# Nanobody substitutions at the surface of UPF0179 protein B6U71_00955

The nanobody covered a surface of strands, adjoining loops and helical segments on the archaeal UPF0179 protein B6U71_00955, where hydrophobic patches lay among charged side chains.

Target sequence: MITLIGKALAEEGLEFQYRGPLMECRTCKLKNVCFNLDEGKWYRITKIRDKEHDCKIHEGGKVVTVEVEEIPVPIIISAKNVVEGETITYKPVSCRDTKCEYYPLCHPIGLREGDKIKIVKVLENVECDKKNLKKVLVTW

Starting binder: QVQLQESGGGLVQPGGSLRLSCAASGFTFSNYYMYWVRQAPEKGLEWVSTISLYEGSTYYKDSVKGRFTVSRDNAKNTLYLQMNSLKPEDAAQYYCAKNVQIDAGGRASFDSRGQGTQVTVSS

In silico complex, binder last:
Amino acid sequence: MITLIGKALAEEGLEFQYRGPLMECRTCKLKNVCFNLDEGKWYRITKIRDKEHDCKIHEGGKVVTVEVEEIPVPIIISAKNVVEGETITYKPVSCRDTKCEYYPLCHPIGLREGDKIKIVKVLENVECDKKNLKKVLVTW
Amino acid sequence: QVQLQESGGGLVQPGGSLRLSCAASGFTFSNYYMYWVRQAPEKGLEWVSTISLYEGSTYYKDSVKGRFTVSRDNAKNTLYLQMNSLKPEDAAQYYCAKNVQIDAGGRASFDSRGQGTQVTVSS
């Protein structure tokens, strides 16, 4: 897939989490390319294309067209029926302890109950009080 | 209270080697992509290397490929950067980081970094 990235950041192999568009960008003529990514997902730059565009938001005033690929995202889910390669319906862990070190993995940005997630890899078991959980790498 | 503490910098001659370390605490180290970034005087932060969660894959800025090697020891909560064949252009304050976020504004945001460790390359 393609997107626009600030010229100063355009390096092959850079992995990043997309934070979503700025409000100032919503009237920009390039927005359909800049907004091509999903908030909370992770990407890697695989190729830098030569085409540059002016951008009033980016430092230095330039963005470049880059090719990116999605990379897996670590999350924690219930251990029941978790199989590598399978696509399941995401259900968030019910615990709401925002001070827990696992909270960002139990309640990841950009993933909502009902989303279809593909289990790319099962990493480890996580025991949390009365729950058996697994840390997994997913795409969606 | 995420804490990252970089060490292992110093003064070397061109062609020399250094091994940087980044001690991590206050978070589950094995759950995160880890990064090396650097900053030379009067320059912005520059991405150097990433070690990915998937299969331990490693990625490098073009100018350091073949010279630098990133690695991690999850049992010791430590990230490493082996730097070989150092050049004057590599002189910078080096930081490790837990996360990199990019927005449409083109700004990189790095979750937590320490004070850094200075690498100086001089003849």

All structures and outcomes here were computed, and none was measured in a laboratory. Residues are numbered sequentially along each chain, not by an antibody scheme.

## Y35W and Q101Y

Binder Y35 (CDR1) lay against target E15 and hydrogen-bonded to its backbone, while binder Q101 (CDR3) hydrogen-bonded to target Q17 and R19. Carrying Y35W and Q101Y, the candidate was predicted to bind about as well as the starting design, which was retained. The bonds to E15 and R19 survived, perhaps because both new side chains also have polar groups.

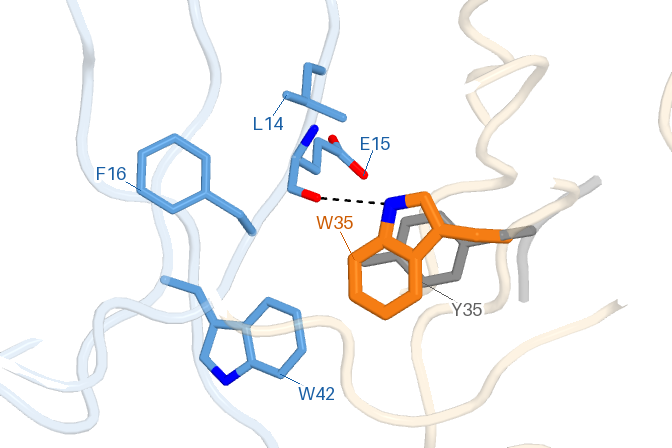
Y35W beside target L14, E15, F16 and W42, with the old side chain gray, the new one orange and target residues blue. The close-ups each come from a single predicted structure, whose polar contacts are dashed; a bond that most other predictions lack is treated as absent in the text.

## L53W

L53W enlarged a CDR2 leucine that rested on target P74 and L137. Its predicted effect was to weaken binding. No reliable pose emerged, but the indole may have been too bulky for this hydrophobic patch.

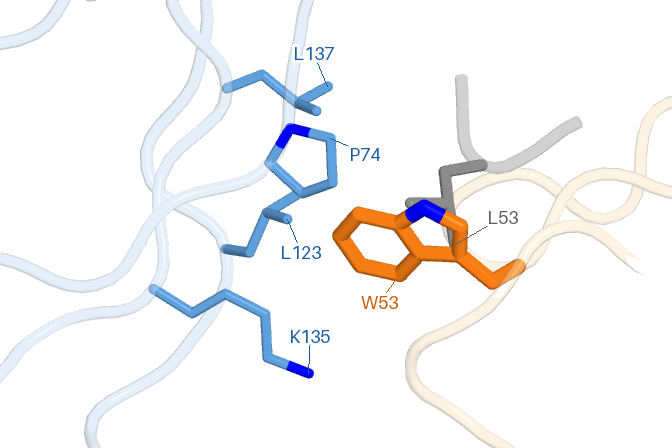
L53W with target P74, L123, K135 and L137.

## S52W and R107Y

Binder S52 (CDR2) grazed target E15 and R44, and binder R107 (CDR3) grazed target L9. With S52W and R107Y, computed affinity worsened. The binder could not be placed with confidence, leaving the cause unresolved.

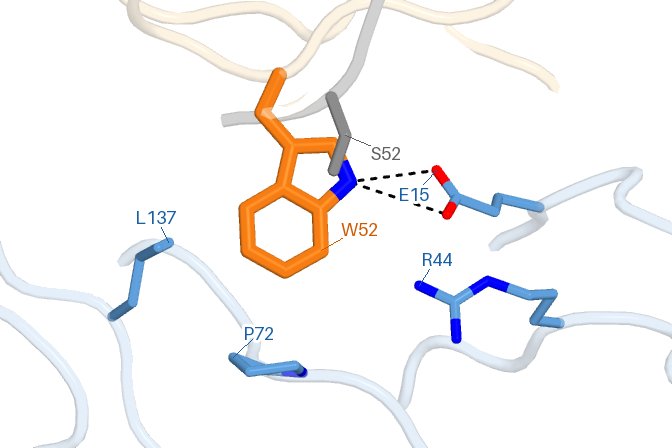
S52W with target E15, R44, P72 and L137.

## S30V, N31H and S52T

In CDR1, S30 had no steady contact and N31 hydrogen-bonded to target K135, while binder S52 skimmed target E15 and R44. Introduced together, S30V, N31H and S52T severely compromised predicted affinity. Loss of the lysine bond may have contributed, but the pose was too uncertain to tell.

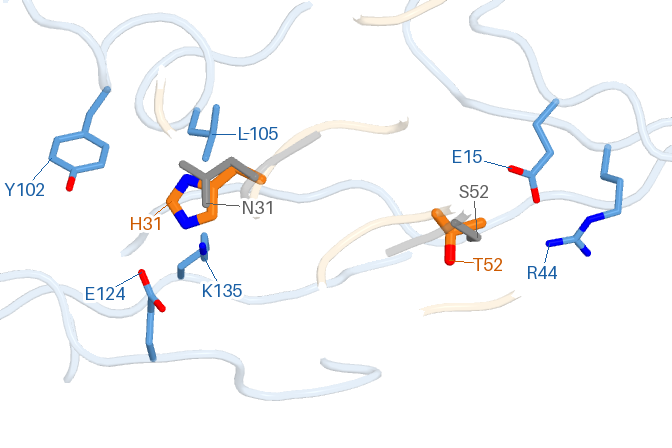
N31H and S52T, laid onto the earlier design's pose, near target E15, R44 and K135.

## L53Y and I102L

Binder L53 contacted target P74 and L137. In CDR3, I102 lay against target F16 and paired its backbone with target Q17 and R19. Carrying L53Y and I102L, the candidate was predicted to bind far worse than the starting design. It had no dependable pose, although added bulk or altered branching could have disturbed either hydrophobic fit.

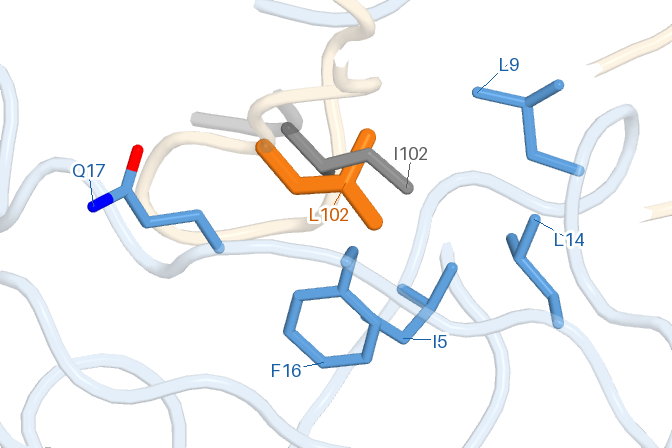
I102L with target I5, L9, L14, F16 and Q17.

## T28L and Q101S

Binder T28 (CDR1) hydrogen-bonded to target E101, and binder Q101 to target Q17 and R19. The modelled effect of T28L and Q101S was to weaken binding. No trustworthy contacts were available to explain why.

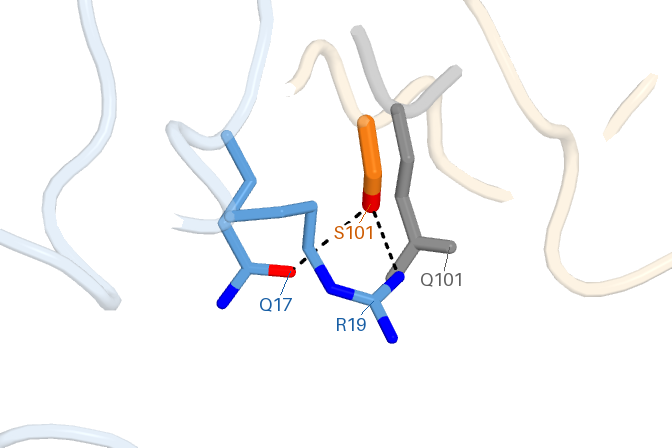
Q101S with target Q17 and R19.

## T28F and S109D

T28F replaced the threonine bonded to target E101, and S109D a CDR3 serine that brushed target R19. Predicted affinity worsened. The pose was uncertain, and neither substitution could be singled out.

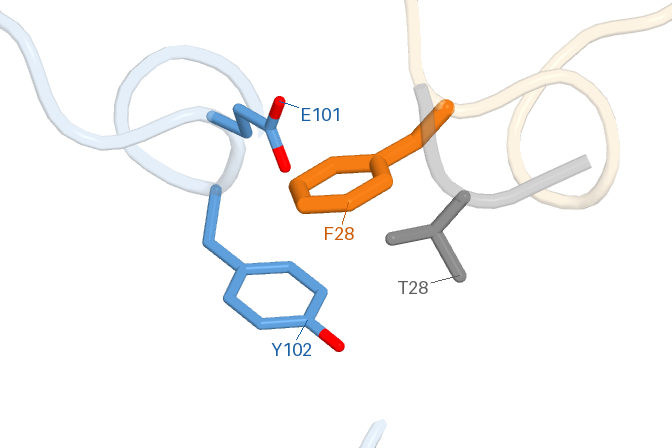
T28F with target E101 and Y102.

## G106A

Binder G106 (CDR3) made only glancing contact with target L9 and H58. Introduced alone, G106A compromised computed affinity. No convincing pose resulted, and the loop may have needed glycine's small size or backbone freedom.

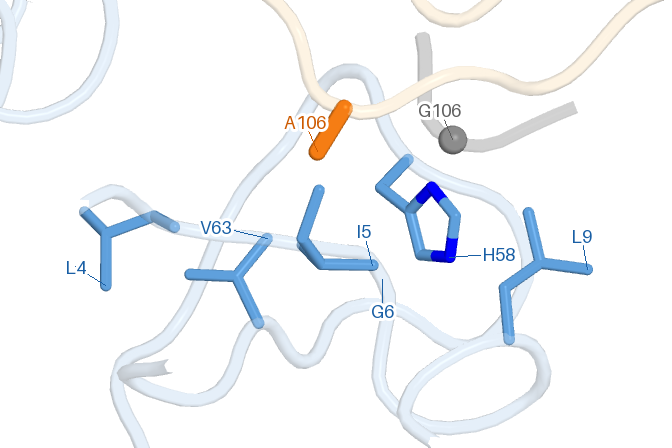
G106A near target G6, L9 and H58.

## V100L

Binder V100 (CDR3) paired its backbone with that of target Q17. Carrying V100L, the candidate was predicted to bind better than the starting design and became the best design so far. Leucine kept the pairing and reached target L14 and F16, probably burying hydrophobic surface that the shorter valine could not. Hydrogen bonds also appeared from binder S52 to target E15, and between the backbones of binder G106 and target G6.

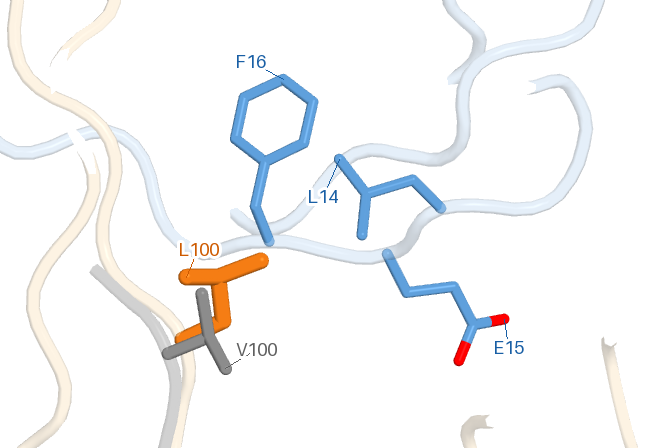
V100L with target L14, E15 and F16.

## S30K, Y54H and N99V

Binder S30 grazed target E124 and K135, Y54 (CDR2) rested on target P72 and V120, and N99 (CDR3) on target W42. The predicted effect of S30K, Y54H and N99V was to weaken binding relative to the V100L design. Valine still met W42, but lysine formed no salt bridge, histidine lost the tyrosine's packing, and binder S52 lost its bond to target E15. These losses plausibly explained the decline.

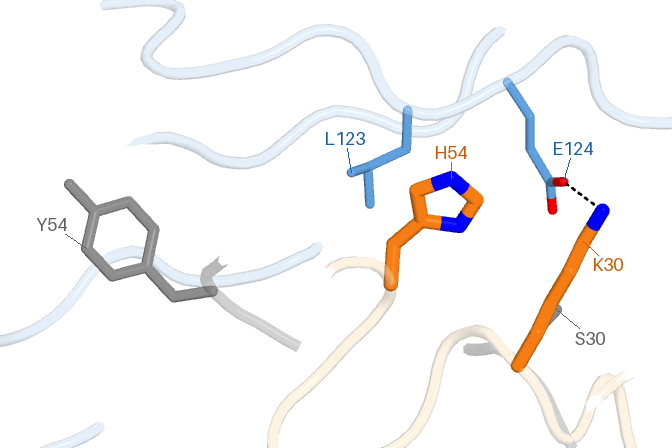
Y54H and S30K near target L123 and E124, with the old binder laid onto the new pose.

## S30T and L100Y

S30T altered the serine near target E124 and K135, and L100Y the leucine against target L14 and F16. Predicted affinity was roughly maintained, and the V100L design was kept. The threonine backbone bonded to K135, whereas tyrosine contacted L14 but not F16, and the bond from binder G106 to target G6 disappeared. Gains and losses may have cancelled.

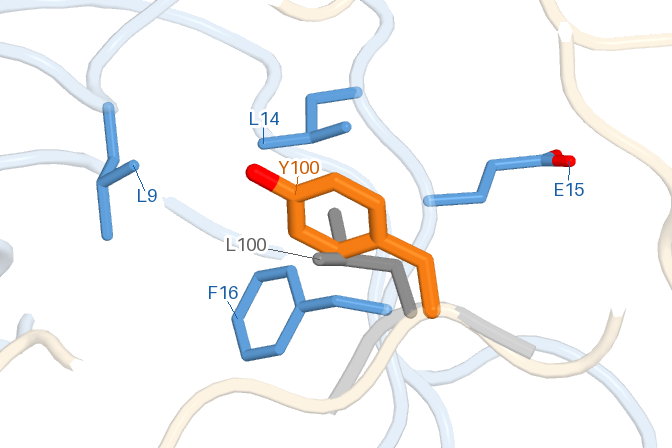
L100Y with target L9, L14, E15 and F16.

## T28I and Q101G

Binder T28 bonded to target E101 and touched target Y102, while binder Q101 bonded to target Q17 and lay along target R19. Introduced together, T28I and Q101G improved predicted affinity and were carried forward. Isoleucine rested against both of the threonine's partners, bonding to E101 through its own backbone. Glycine made little contact, but binder D111 gained a salt bridge to target R19, possibly because removing the glutamine made room. The contributions could not be separated.

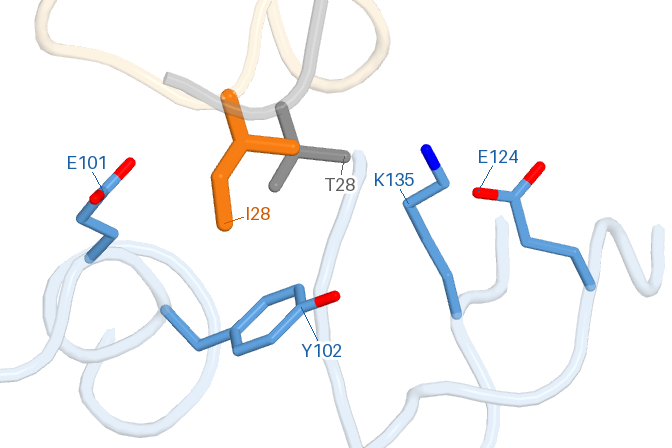
T28I with target E101, Y102, E124 and K135.

## L100W and G105V

Binder L100 contacted target L14 and F16, while G105 (CDR3) sat loosely by target C25, C55, H58 and V63. Carrying L100W and G105V, the candidate was predicted to bind far worse than the best design so far. Tryptophan exchanged F16 for target L9, valine met C55, and binder G106 lost its bond to target G6. Bulk at either position may have displaced the loop.

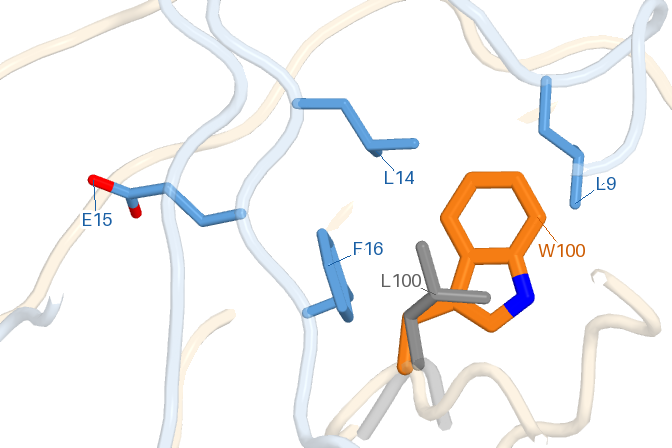
L100W with target L9, L14, E15 and F16.

## Y33N, A104G and S109T

Binder Y33 (CDR1) contacted target E15, W42 and I71 and bonded to the backbone of target P72. In CDR3, A104 nestled among target Y18, P21, C34 and F35 and paired with target G20, while binder S109 brushed target R19. The computed effect of Y33N, A104G and S109T was to strengthen binding, and all were carried forward. Asparagine and threonine scarcely reached the target, and glycine kept only the backbone bond to G20, so the contacts did not explain the gain.

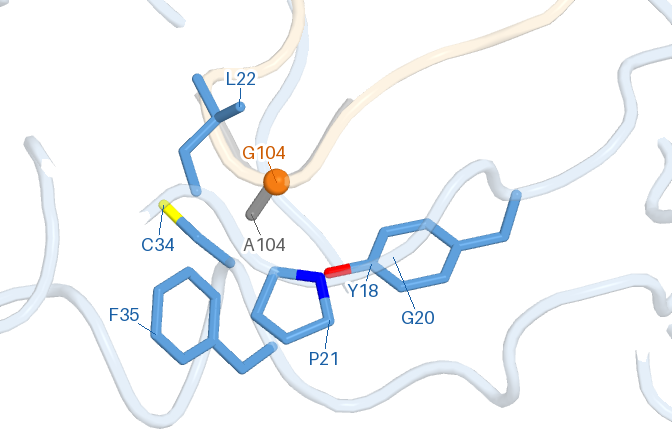
A104G near target Y18, G20, P21, C34 and F35.

## G105D

G105D replaced a glycine whose backbone now hydrogen-bonded to target H58. Predicted affinity worsened. The bond was lost and aspartate lay near target E24, suggesting repulsion between the negative charges. Binder A108 also lost contact with target L9.

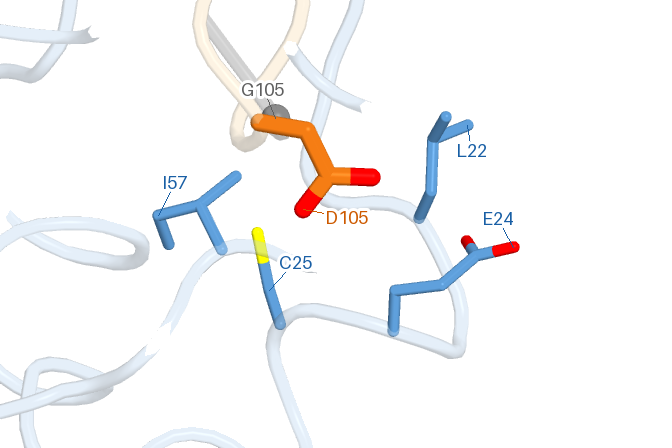
G105D with target L22, E24, C25 and I57.

## N31Q and Y35N

Binder N31 touched target L105 and bonded to target K135, while binder Y35 lay against target E15 and bonded to its backbone. Introduced together, N31Q and Y35N compromised modelled affinity. Glutamine touched K135 without bonding, and the new asparagine had no steady contact, probably being too short. A new bond from binder N33 to E15 apparently did not compensate.

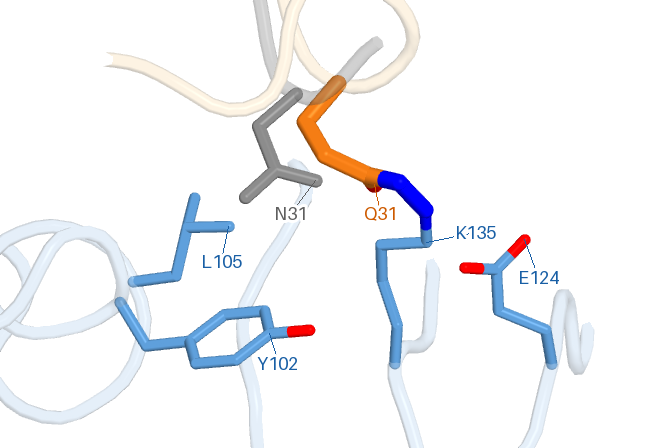
N31Q with target Y102, L105, E124 and K135.

## N31Y and S52L

Binder N31 engaged target L105 and K135, and binder S52 hydrogen-bonded to target E15. Carrying N31Y and S52L, the candidate was predicted to bind worse than the best design so far. Tyrosine made broader contacts and bonded to target E124, but leucine could not replace the serine's bond, and binder Y59 lost its hold on target G13, E15 and R44. Disruption around CDR2 may have outweighed the new CDR1 contacts.

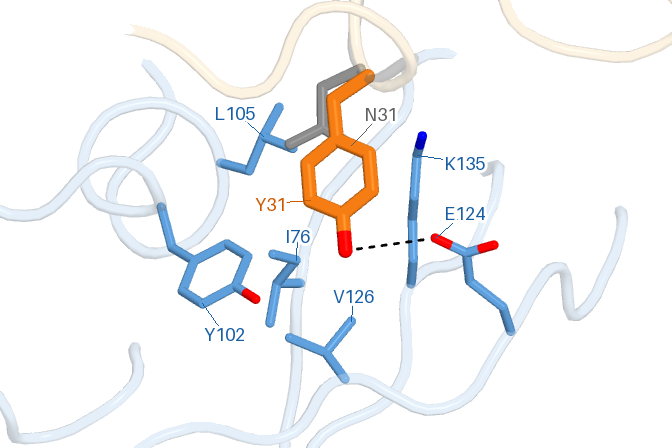
N31Y near target Y102, L105, E124 and K135.

## The design with T28I, Y33N, V100L, Q101G, A104G and S109T

The best design overall was predicted to bind far better than the starting one, with moderate confidence in its modelled interface.

Final binder: QVQLQESGGGLVQPGGSLRLSCAASGFIFSNYNMYWVRQAPEKGLEWVSTISLYEGSTYYKDSVKGRFTVSRDNAKNTLYLQMNSLKPEDAAQYYCAKNLGIDGGGRATFDSRGQGTQVTVSS

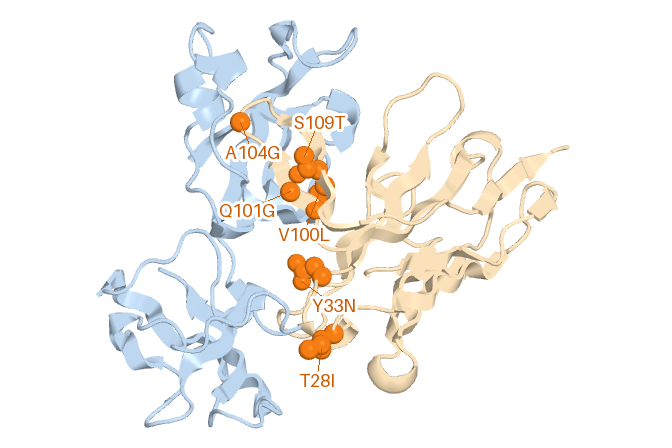
The final complex, with the target pale blue, the binder pale orange and side chains that differ from the start as orange spheres.

The predictions favored a CDR3 whose backbone paired with target G6, Q17, R19 and G20, with binder L100 covering target L14 and F16 and binder I102 also resting on F16. They favored glycine at binder positions 105 and 106. Binder I28 against target Y102, and binder G101 alongside the salt bridge from binder D111 to target R19, were supported only as a pair, and Y33N, A104G and S109T only as a group.

Around this loop, the favored binder used the hydroxyl-bearing Y35, S52 and Y59 near target E15, asparagine at 31 to bond with target K135, and its L53 and Y54 to cover target P72, P74 and L137. Framework W47 and K61 engaged target E11.

The predictions argued most directly against tryptophan at binder position 53, aspartate at 105 and even a methyl group at 106. Every candidate altering binder N31 or S52 was also predicted to bind worse, although those substitutions never came alone.